Side-chain replacements in a minibinder against the Ada metal-binding domain

The binder covered a surface of helices and loops on the metal-binding domain of Ada from Bacteroidota, where exposed hydrophobic side chains lay among many lysines and arginines.

Target sequence: MIKHADIGSPSFTTSRKLKQMIDDQWVKYGGNAKLKIYGTLQCASGKRMKAMNRVFFSSEQEAVAHGFRPCGHCMRDAYLKWKTRKEIIPKP

Starting minibinder, 85 residues: SYEEKVKVLKEFGREILKEIGAEGISDDFFDFMVDEVLSIVLGDDDDDDAAAADAAPAAKLTPEIVREFFKYLRKFFREYLAENQ

Here is the predicted structure of the unmutated complex.
């Protein structure tokens, strides 16, 4: 899990570093560490979050391992599966 | 409509890219920069469990936000030019 704020402050240089990490496949998913929600890098909700809460994952499995749930907008199928498991499993 | 507004912002942003002389920025990285600048100017959707379900993203693109978006985008283009010269 990589924090956006650890890459740098908002700037062209930070954006270039993040883009390179994405192109090199080090980062495939984004998340909100406050809400514990992860989604695709193009998710509108992920694009409207403070850098201090914005995190990145190399895989969906990594996000789930950190306790994140899928976004109900950009990952609707995964969200519905997560919601169904939550309803069957006694209180998480 | 948010996606439509973002498409319009990208069209104007590509015109500014040509005006400033930042054509060295690839189309792929330009699209990424737009998303990053939007994150900077919108930057605070931190509701607990509220999720984007109640969000009206298009309504958050006010004229003030659009002005800040282009201000930051031009700043990023100038930083690109400085870094590559």
């Amino acid at each position: 899990m990589i924090k956006h704020a650890d890459i740098g402050s908002p700037s062209f240089t930070t954006s270039r570093k993040l883009k390179q990490m994405i192109d090199d496949q080090w980062v495939k998913y984004g998340g909100n560490a406050k809400l514990k929600i992860y989604g695709t890098l193009q998710c509108a909700s992920g694009k409207r979050m403070k850098a201090m809460n914005r995190v990145f994952f190399s895989s969906e499995q990594e996000a789930v391992a950190h306790g994140f749930r899928p976004c109900g907008h950009c990952m609707r199928d995964a969200y519905l599966k997560w919601k169904t498991r939550k309803e069957i499993i006694p209180k998480p | 409509s948010y996606e439509e507004k973002v498409k319009v912002l990208k069209e104007f942003g590509r015109e500014i890219l040509k005006e400033i002389g930042a054509e060295g920025i690839s189309d792929d990285f330009f699209d990424f920069m737009v998303d990053e600048v939007l994150s900077i100017v919108l930057g605070d959707d931190d509701d607990d469990d509220a999720a984007a379900a109640d969000a009206a993203p298009a309504a958050k693109l006010t004229p003030e936000i659009v002005r800040e978006f282009f201000k930051y985008l031009r700043k990023f283009f100038r930083e690109y030019l400085a870094e590559n010269q």

On the binder's second helix, Phe29 and Phe32 lay against the target helix running from Phe12 to Ile22, while Asp28 and Glu36 formed salt bridges with target Lys19 and Arg54. The binder's fourth helix gathered around target Phe12.

However plausible, all structures and binding effects here were computed, not measured. Each variant was built on and compared with the reference, the best design so far. Replaced residues always belong to the binder, and the partners they touched to the target.

1. The first variant had serine in place of Phe29, valine in place of Phe32 and tryptophan in place of Glu36. The rings had covered the target helix, and the glutamate had paired with Arg54. The variant was predicted to bind far worse, and no reliable pose emerged. Losing hydrophobic cover and a salt bridge together was the likely cause, though no single replacement could be blamed.

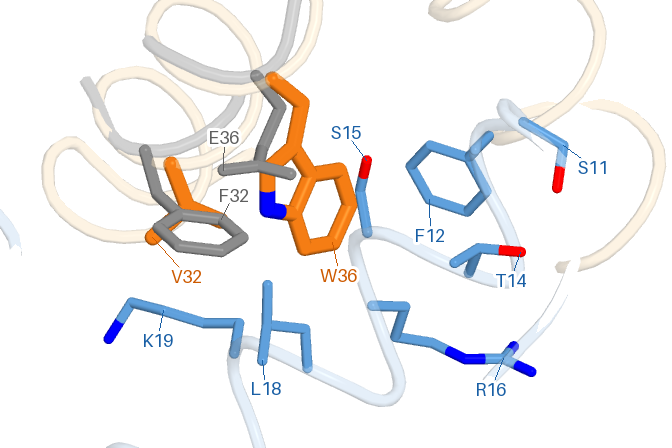
Tryptophan in place of Glu36 and valine in place of Phe32, laid onto the reference pose near target Ser15, Leu18 and Lys19, with old side chains gray, new ones orange and target residues blue. Only one of the repeated predictions is pictured each time, with dashes for its possible hydrogen bonds; the description keeps to bonds found in a majority of the models.

2. Next came phenylalanine in place of Asp35, glutamate in place of Asp48 and leucine in place of Phe76. Asp35 had paired with target Lys47, Asp48 had no lasting partner, and Phe76 had rested on Ser11 and Phe12. The set was predicted to be harmless, without gain. Phe35 met Gln42 and Lys47, Glu48 grazed Lys34 and Leu35, and Leu76 kept the old partners, so new packing may have offset the lost salt bridge.

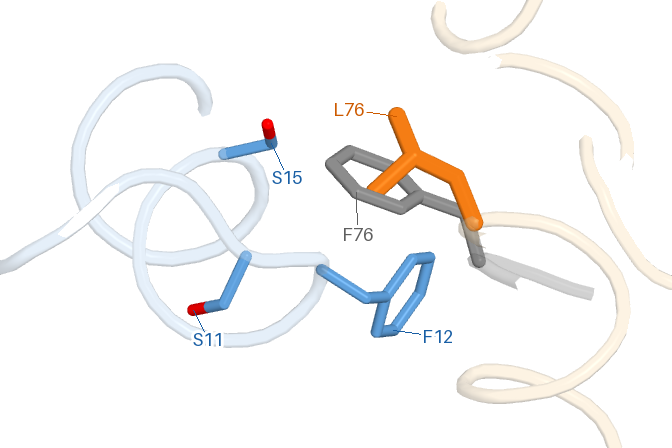
Leucine in place of Phe76, with target Ser11, Phe12 and Ser15.

3. Tyrosine in place of Phe76 added a hydroxyl to the ring lying on target Ser11 and Phe12. The modelled interaction was essentially unchanged. Tyr76 kept that packing and hydrogen-bonded to the Ser11 backbone, a bond perhaps worth little more than one to water.

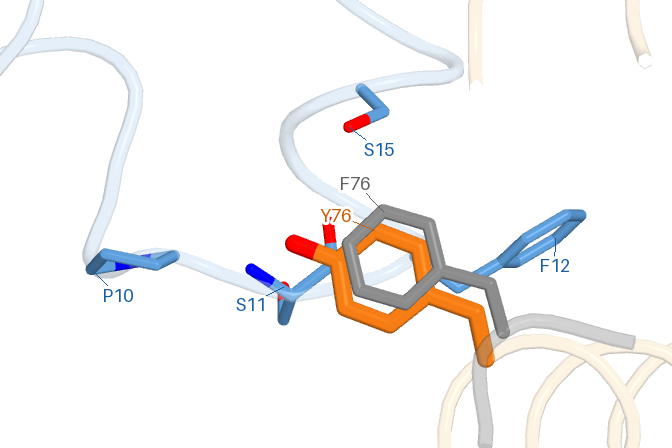
Tyrosine in place of Phe76, with target Pro10, Ser11 and Phe12.

4. Histidine in place of Ala52 enlarged a third-helix residue that had skimmed target Ser45, Arg48 and His73. It was computed to be neutral. His52 settled against Ile37 and His73 and hydrogen-bonded to Arg69, but binder Asp44 lost its backbone bond to Arg48, possibly cancelling the gain.

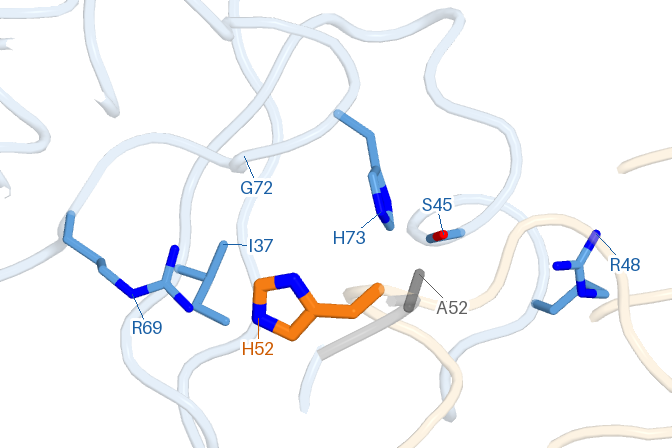
Histidine in place of Ala52, with target Ile37, Arg69 and His73.

5. This variant combined valine in place of Phe29, asparagine in place of Met33 and tryptophan in place of Glu79. All three original residues had touched target Phe12. The combination was computed to be highly unfavorable, and the binder could not be placed with confidence. Reshaping several sides of the pocket around that ring at once probably spoiled the fit.

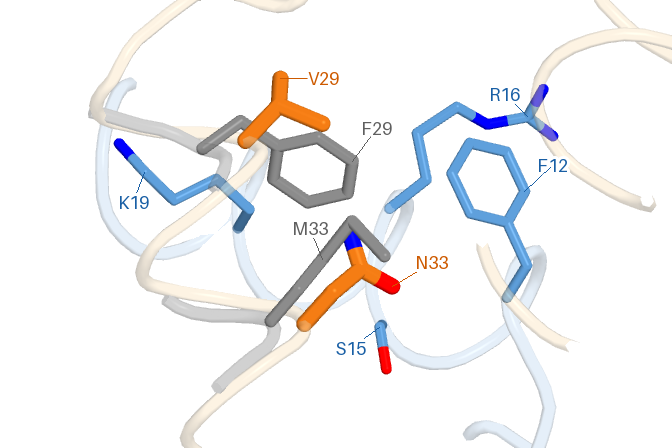
Valine in place of Phe29 and asparagine in place of Met33, laid onto the reference pose near target Phe12, Ser15 and Arg16.

6. Tryptophan in place of Phe32 widened the ring seated on target Ser15, Leu18, Lys19 and Ile22. The modelled interaction got weaker. Trp32 hydrogen-bonded to the Ser15 backbone and kept the other partners, but the binder shifted and its Phe29 left Ser15, suggesting that the site suited the smaller ring.

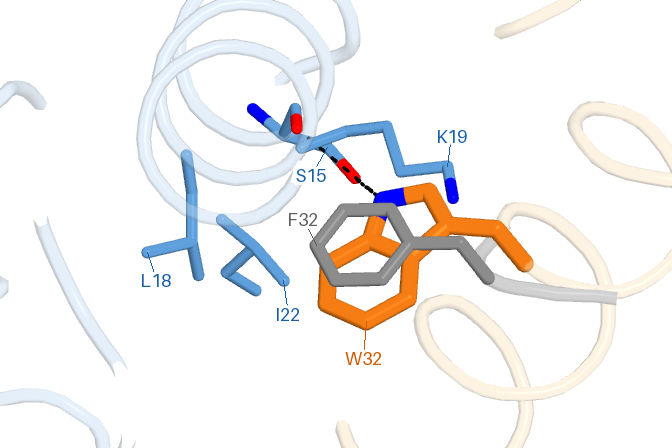
Tryptophan in place of Phe32, with target Ser15, Leu18, Lys19 and Ile22.

7. Isoleucine in place of Tyr80 changed a fourth-helix contact with target Phe12. This variant was predicted to bind worse. Ile80 still reached Phe12, but a branched aliphatic group presumably covered it less well than another ring did.

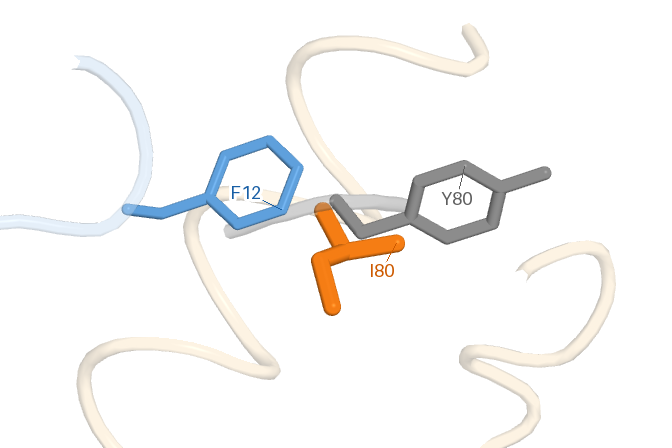
Isoleucine in place of Tyr80, with target Phe12.

8. Glycine in place of Asp46 removed a loop side chain that had brushed target Lys34 and Leu35. The replacement was predicted to be helpful, and this variant became the reference. Gly46 only grazed Arg48, but the pose changed. Glycine's backbone freedom may have let the acidic loop settle better against the basic surface.

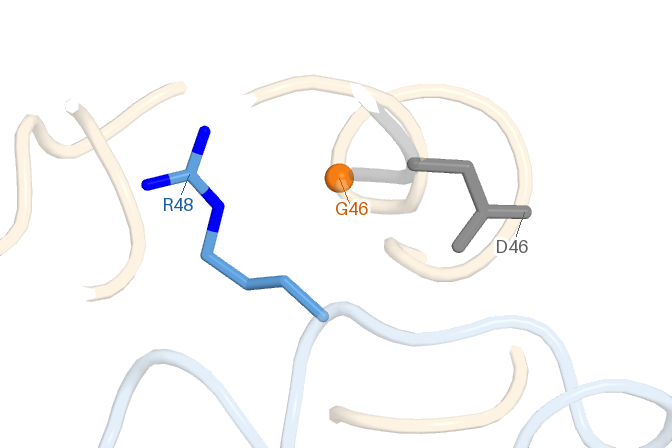
Glycine in place of Asp46 near target Arg48, with the old binder laid onto the new pose.

9. The new reference received tyrosine in place of Gly46, serine in place of Asp47 and valine in place of Tyr80. Gly46 had lain near target Arg48, Asp47 had touched Lys50 and hydrogen-bonded to Asn53, and Tyr80 had covered Phe12. The modelled interaction got much weaker, leaving no trustworthy pose. Lost flexibility, charge and aromatic packing could each have contributed.

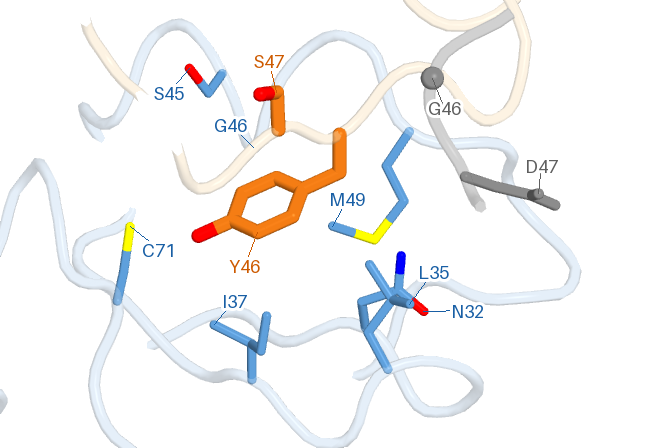
Tyrosine in place of Gly46 and serine in place of Asp47, with target Asn32, Leu35 and Met49.

10. Isoleucine in place of Glu36 put a hydrocarbon where a carboxylate had paired with target Arg54. It was predicted to be very harmful. Ile36 made only glancing contact with His4, Ser15, Leu18 and Arg54, and the binder moved. The salt bridge had probably helped hold the second helix in position.

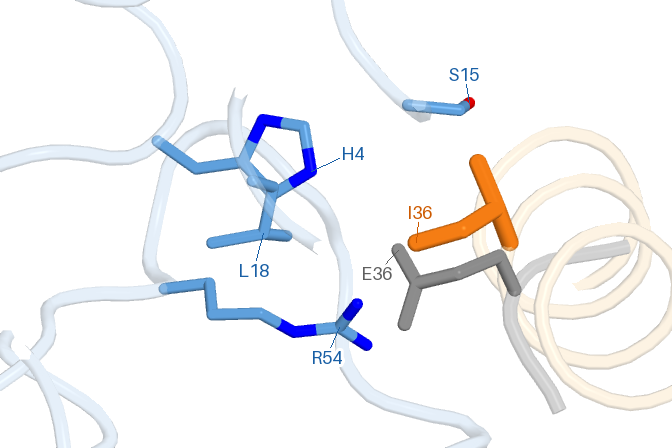
Isoleucine in place of Glu36, with target His4, Ser15, Leu18 and Arg54.

11. Methionine in place of Ser39 came with glutamine in place of Ala58 and tryptophan in place of Phe76. Ser39 had touched target Lys47 and bonded to the Met49 backbone, Ala58 had no regular partner, and Phe76 had met Ser11 and Phe12. The variant was predicted to bind far better and became the reference. Met39 lay across Ala44, Met49 and Arg54, Trp76 extended to Ser15, and Gln58 brushed Gly46. Binder Glu36 also gained a hydrogen bond to Ser15. Fuller packing by the two large side chains was a plausible reason, but none of the three was tested alone.

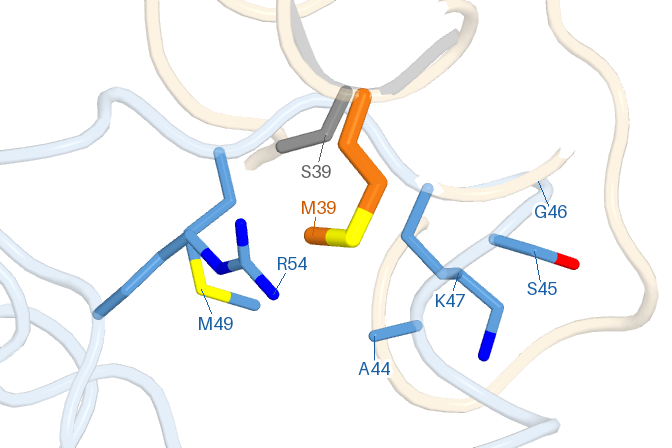
Methionine in place of Ser39, with target Ala44, Met49 and Arg54.

12. Phenylalanine in place of Ala51 put a ring at a third-helix position with no persistent target contact. This was computed to be strongly unfavorable. Phe51 lodged among Ile37, Cys43, Met49, Cys71 and their neighbors, but the pose shifted, parting binder Phe32 from Ile22 and binder Asp47 from Met49 and the Lys50 backbone. The new site apparently came at the expense of established ones.

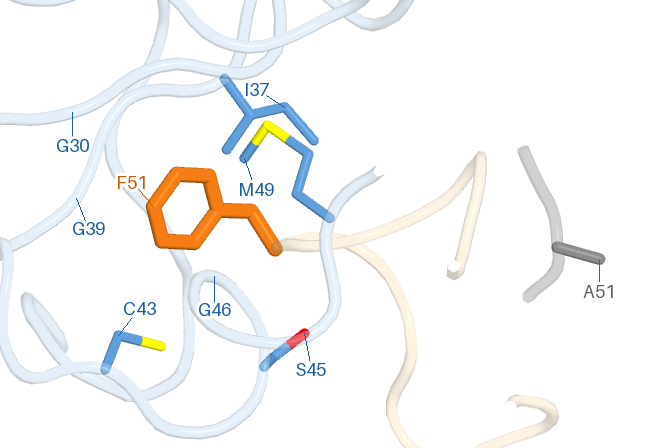
Phenylalanine in place of Ala51 near target Ile37, Cys43 and Met49, with the old binder laid onto the new pose.

13. With leucine in place of Glu83, the salt-bridge partner of target Arg16 became uncharged. The design was predicted to bind worse. Leu83 leaned on Phe12 and Arg16, while binder Asp47 lost contacts with Met49 and Lys50. Added hydrophobic contact seemingly did not repay the lost charge pair.

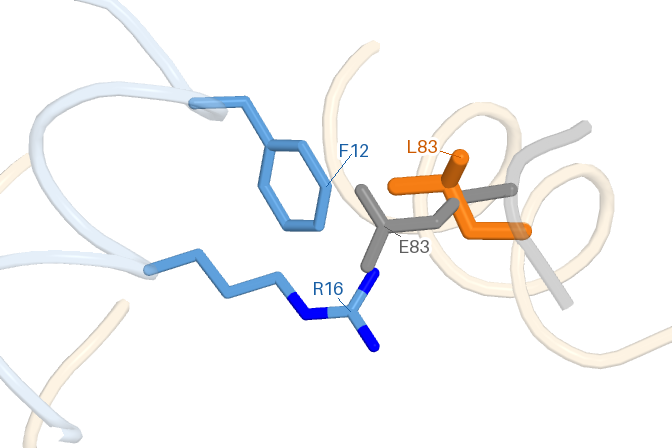
Leucine in place of Glu83, with target Phe12 and Arg16.

14. Arginine in place of Trp76 exchanged the ring on target Ser11, Phe12 and Ser15 for a flexible cation. The modelled interaction got far weaker. Arg76 retained Ser11 and Phe12, but both it and binder Glu36 were out of contact with Ser15. It likely offered too little flat surface, and its charge may have suited this basic target poorly.

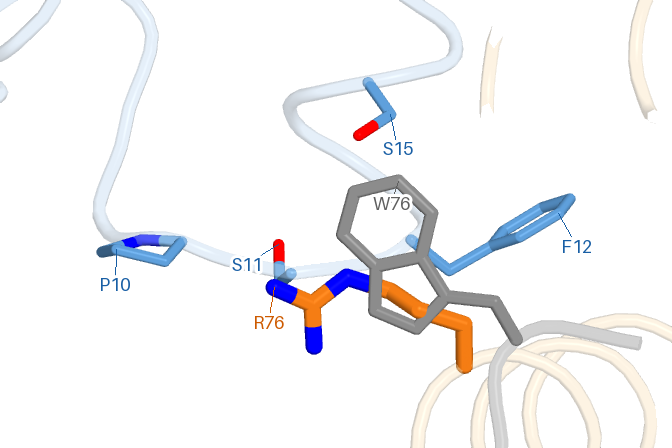
Arginine in place of Trp76, with target Ser11, Phe12 and Ser15.

15. Another variant carried methionine in place of Asp49, phenylalanine in place of Ala51 and serine in place of Ala53. Asp49 had skimmed target Leu35, Ala51 had been free, and the Ala53 backbone had bonded to Lys47. The set was predicted to be very harmful. Met49 rested on Leu35, Ser53 lost the Lys47 bond, and Phe51 again lodged beside Ile37 as the pose shifted. The resemblance to variant 12 pointed to the phenylalanine.

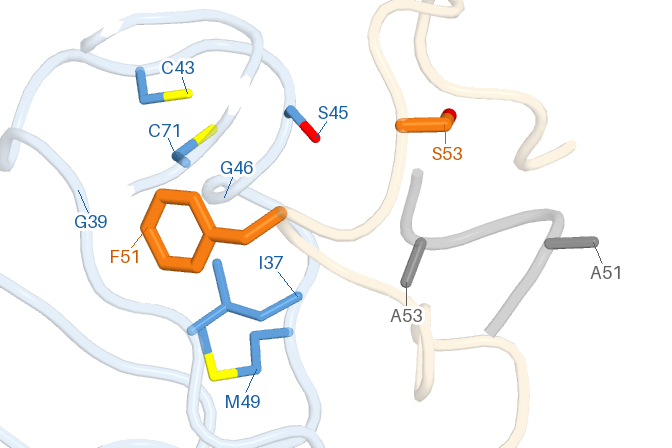
Phenylalanine in place of Ala51 and serine in place of Ala53 near target Ile37, Ser45 and Cys71, with the old binder laid onto the new pose.

16. Glutamate in place of Asp45 was joined by glutamate in place of Trp76 and alanine in place of Glu79. Asp45 had grazed target Arg48, and the other two had flanked Phe12. The result was computed to be unfavorable. The Glu45 backbone bonded to Arg48, but Glu76 kept only Phe12, and Ala79 had no stable contact. Thinner packing around Phe12 was a likely cost.

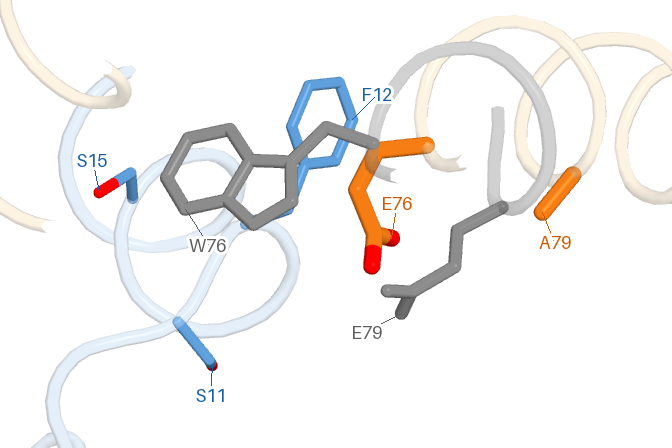
Glutamate in place of Trp76 and alanine in place of Glu79, with target Ser11, Phe12 and Ser15.

17. Isoleucine in place of the binder's own Phe12 altered a first-helix residue with no sustained target contact. The variant was predicted to bind worse. Ile12 had none either, so direct contacts did not explain the result. Binder Glu36 lost its hold on Ser15, perhaps through changed packing within the binder.

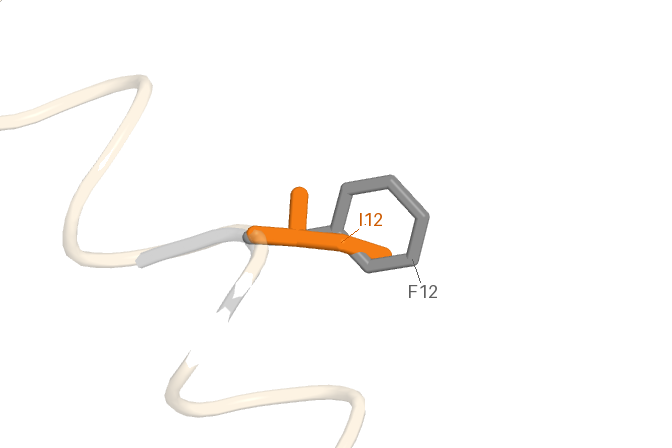
Isoleucine in place of binder Phe12, with no target residue near enough to draw.

18. Alanine in place of Tyr80 left a methyl group where a ring had met target Phe12. The modelled interaction got much weaker. Ala80 still touched Phe12, but binder Glu36 and Asp47 lost hydrogen bonds to Ser15 and the Lys50 backbone. Together with variant 7, this suggested that the penalty grew as the side chain shrank.

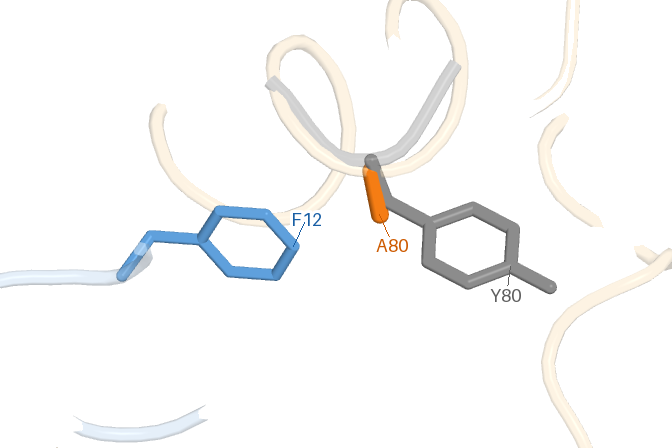
Alanine in place of Tyr80, with target Phe12.

19. Glutamine in place of Ala59 lengthened a loop residue that had lightly touched target Gly46. It was predicted to be harmful. Gln59 pressed against Arg48, while binder Asp47 let go of Met49 and Lys50, so the new contact may have displaced more useful ones.

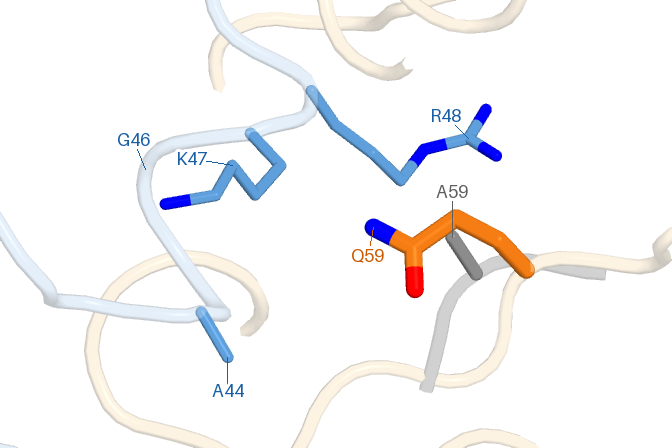
Glutamine in place of Ala59, with target Gly46, Lys47 and Arg48.

The best design overall was variant 11, predicted to bind far better than the start, with a confidently modelled interface. It carried methionine in place of Ser39, glycine in place of Asp46, glutamine in place of Ala58 and tryptophan in place of Phe76.

Final sequence: SYEEKVKVLKEFGREILKEIGAEGISDDFFDFMVDEVLMIVLGDDGDDDAAAADAAPQAKLTPEIVREFFKYLRKWFREYLAENQ

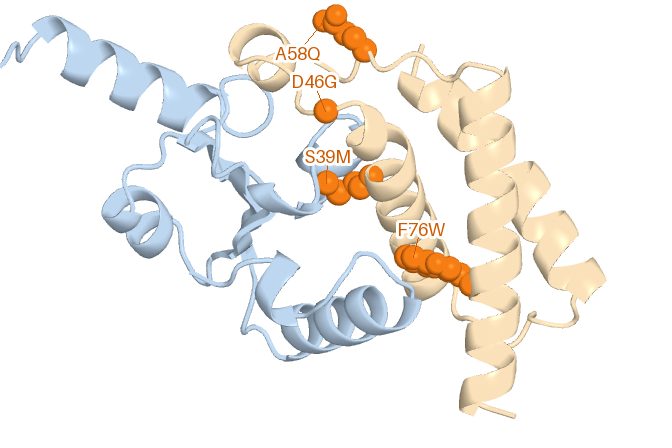
The final complex, with the target pale blue, the binder pale orange and the side chains that differ from the start as orange spheres.

The predictions favored a binder that covered the target helix with aromatic rings: Phe29, Trp76 and Tyr80 around target Phe12, and Phe32 on target Leu18, Lys19 and Ile22. Beside this core they favored acids, with binder Glu36 facing target Arg54 and binder Glu83 facing target Arg16. They also favored glycine at binder position 46, next to an Asp47 that held the target's Met49 to Asn53 segment. The long nonpolar Met39 and the broad Trp76 were favored as part of a set with Gln58.

The predictions argued against smaller, nonaromatic residues at binder position 80, charge at 76, tryptophan at 32, phenylalanine at 51, glutamine at 59, isoleucine at 12 and hydrophobic replacements for Glu36 or Glu83. Added contacts were generally not computed to help when they cost the binder these anchors.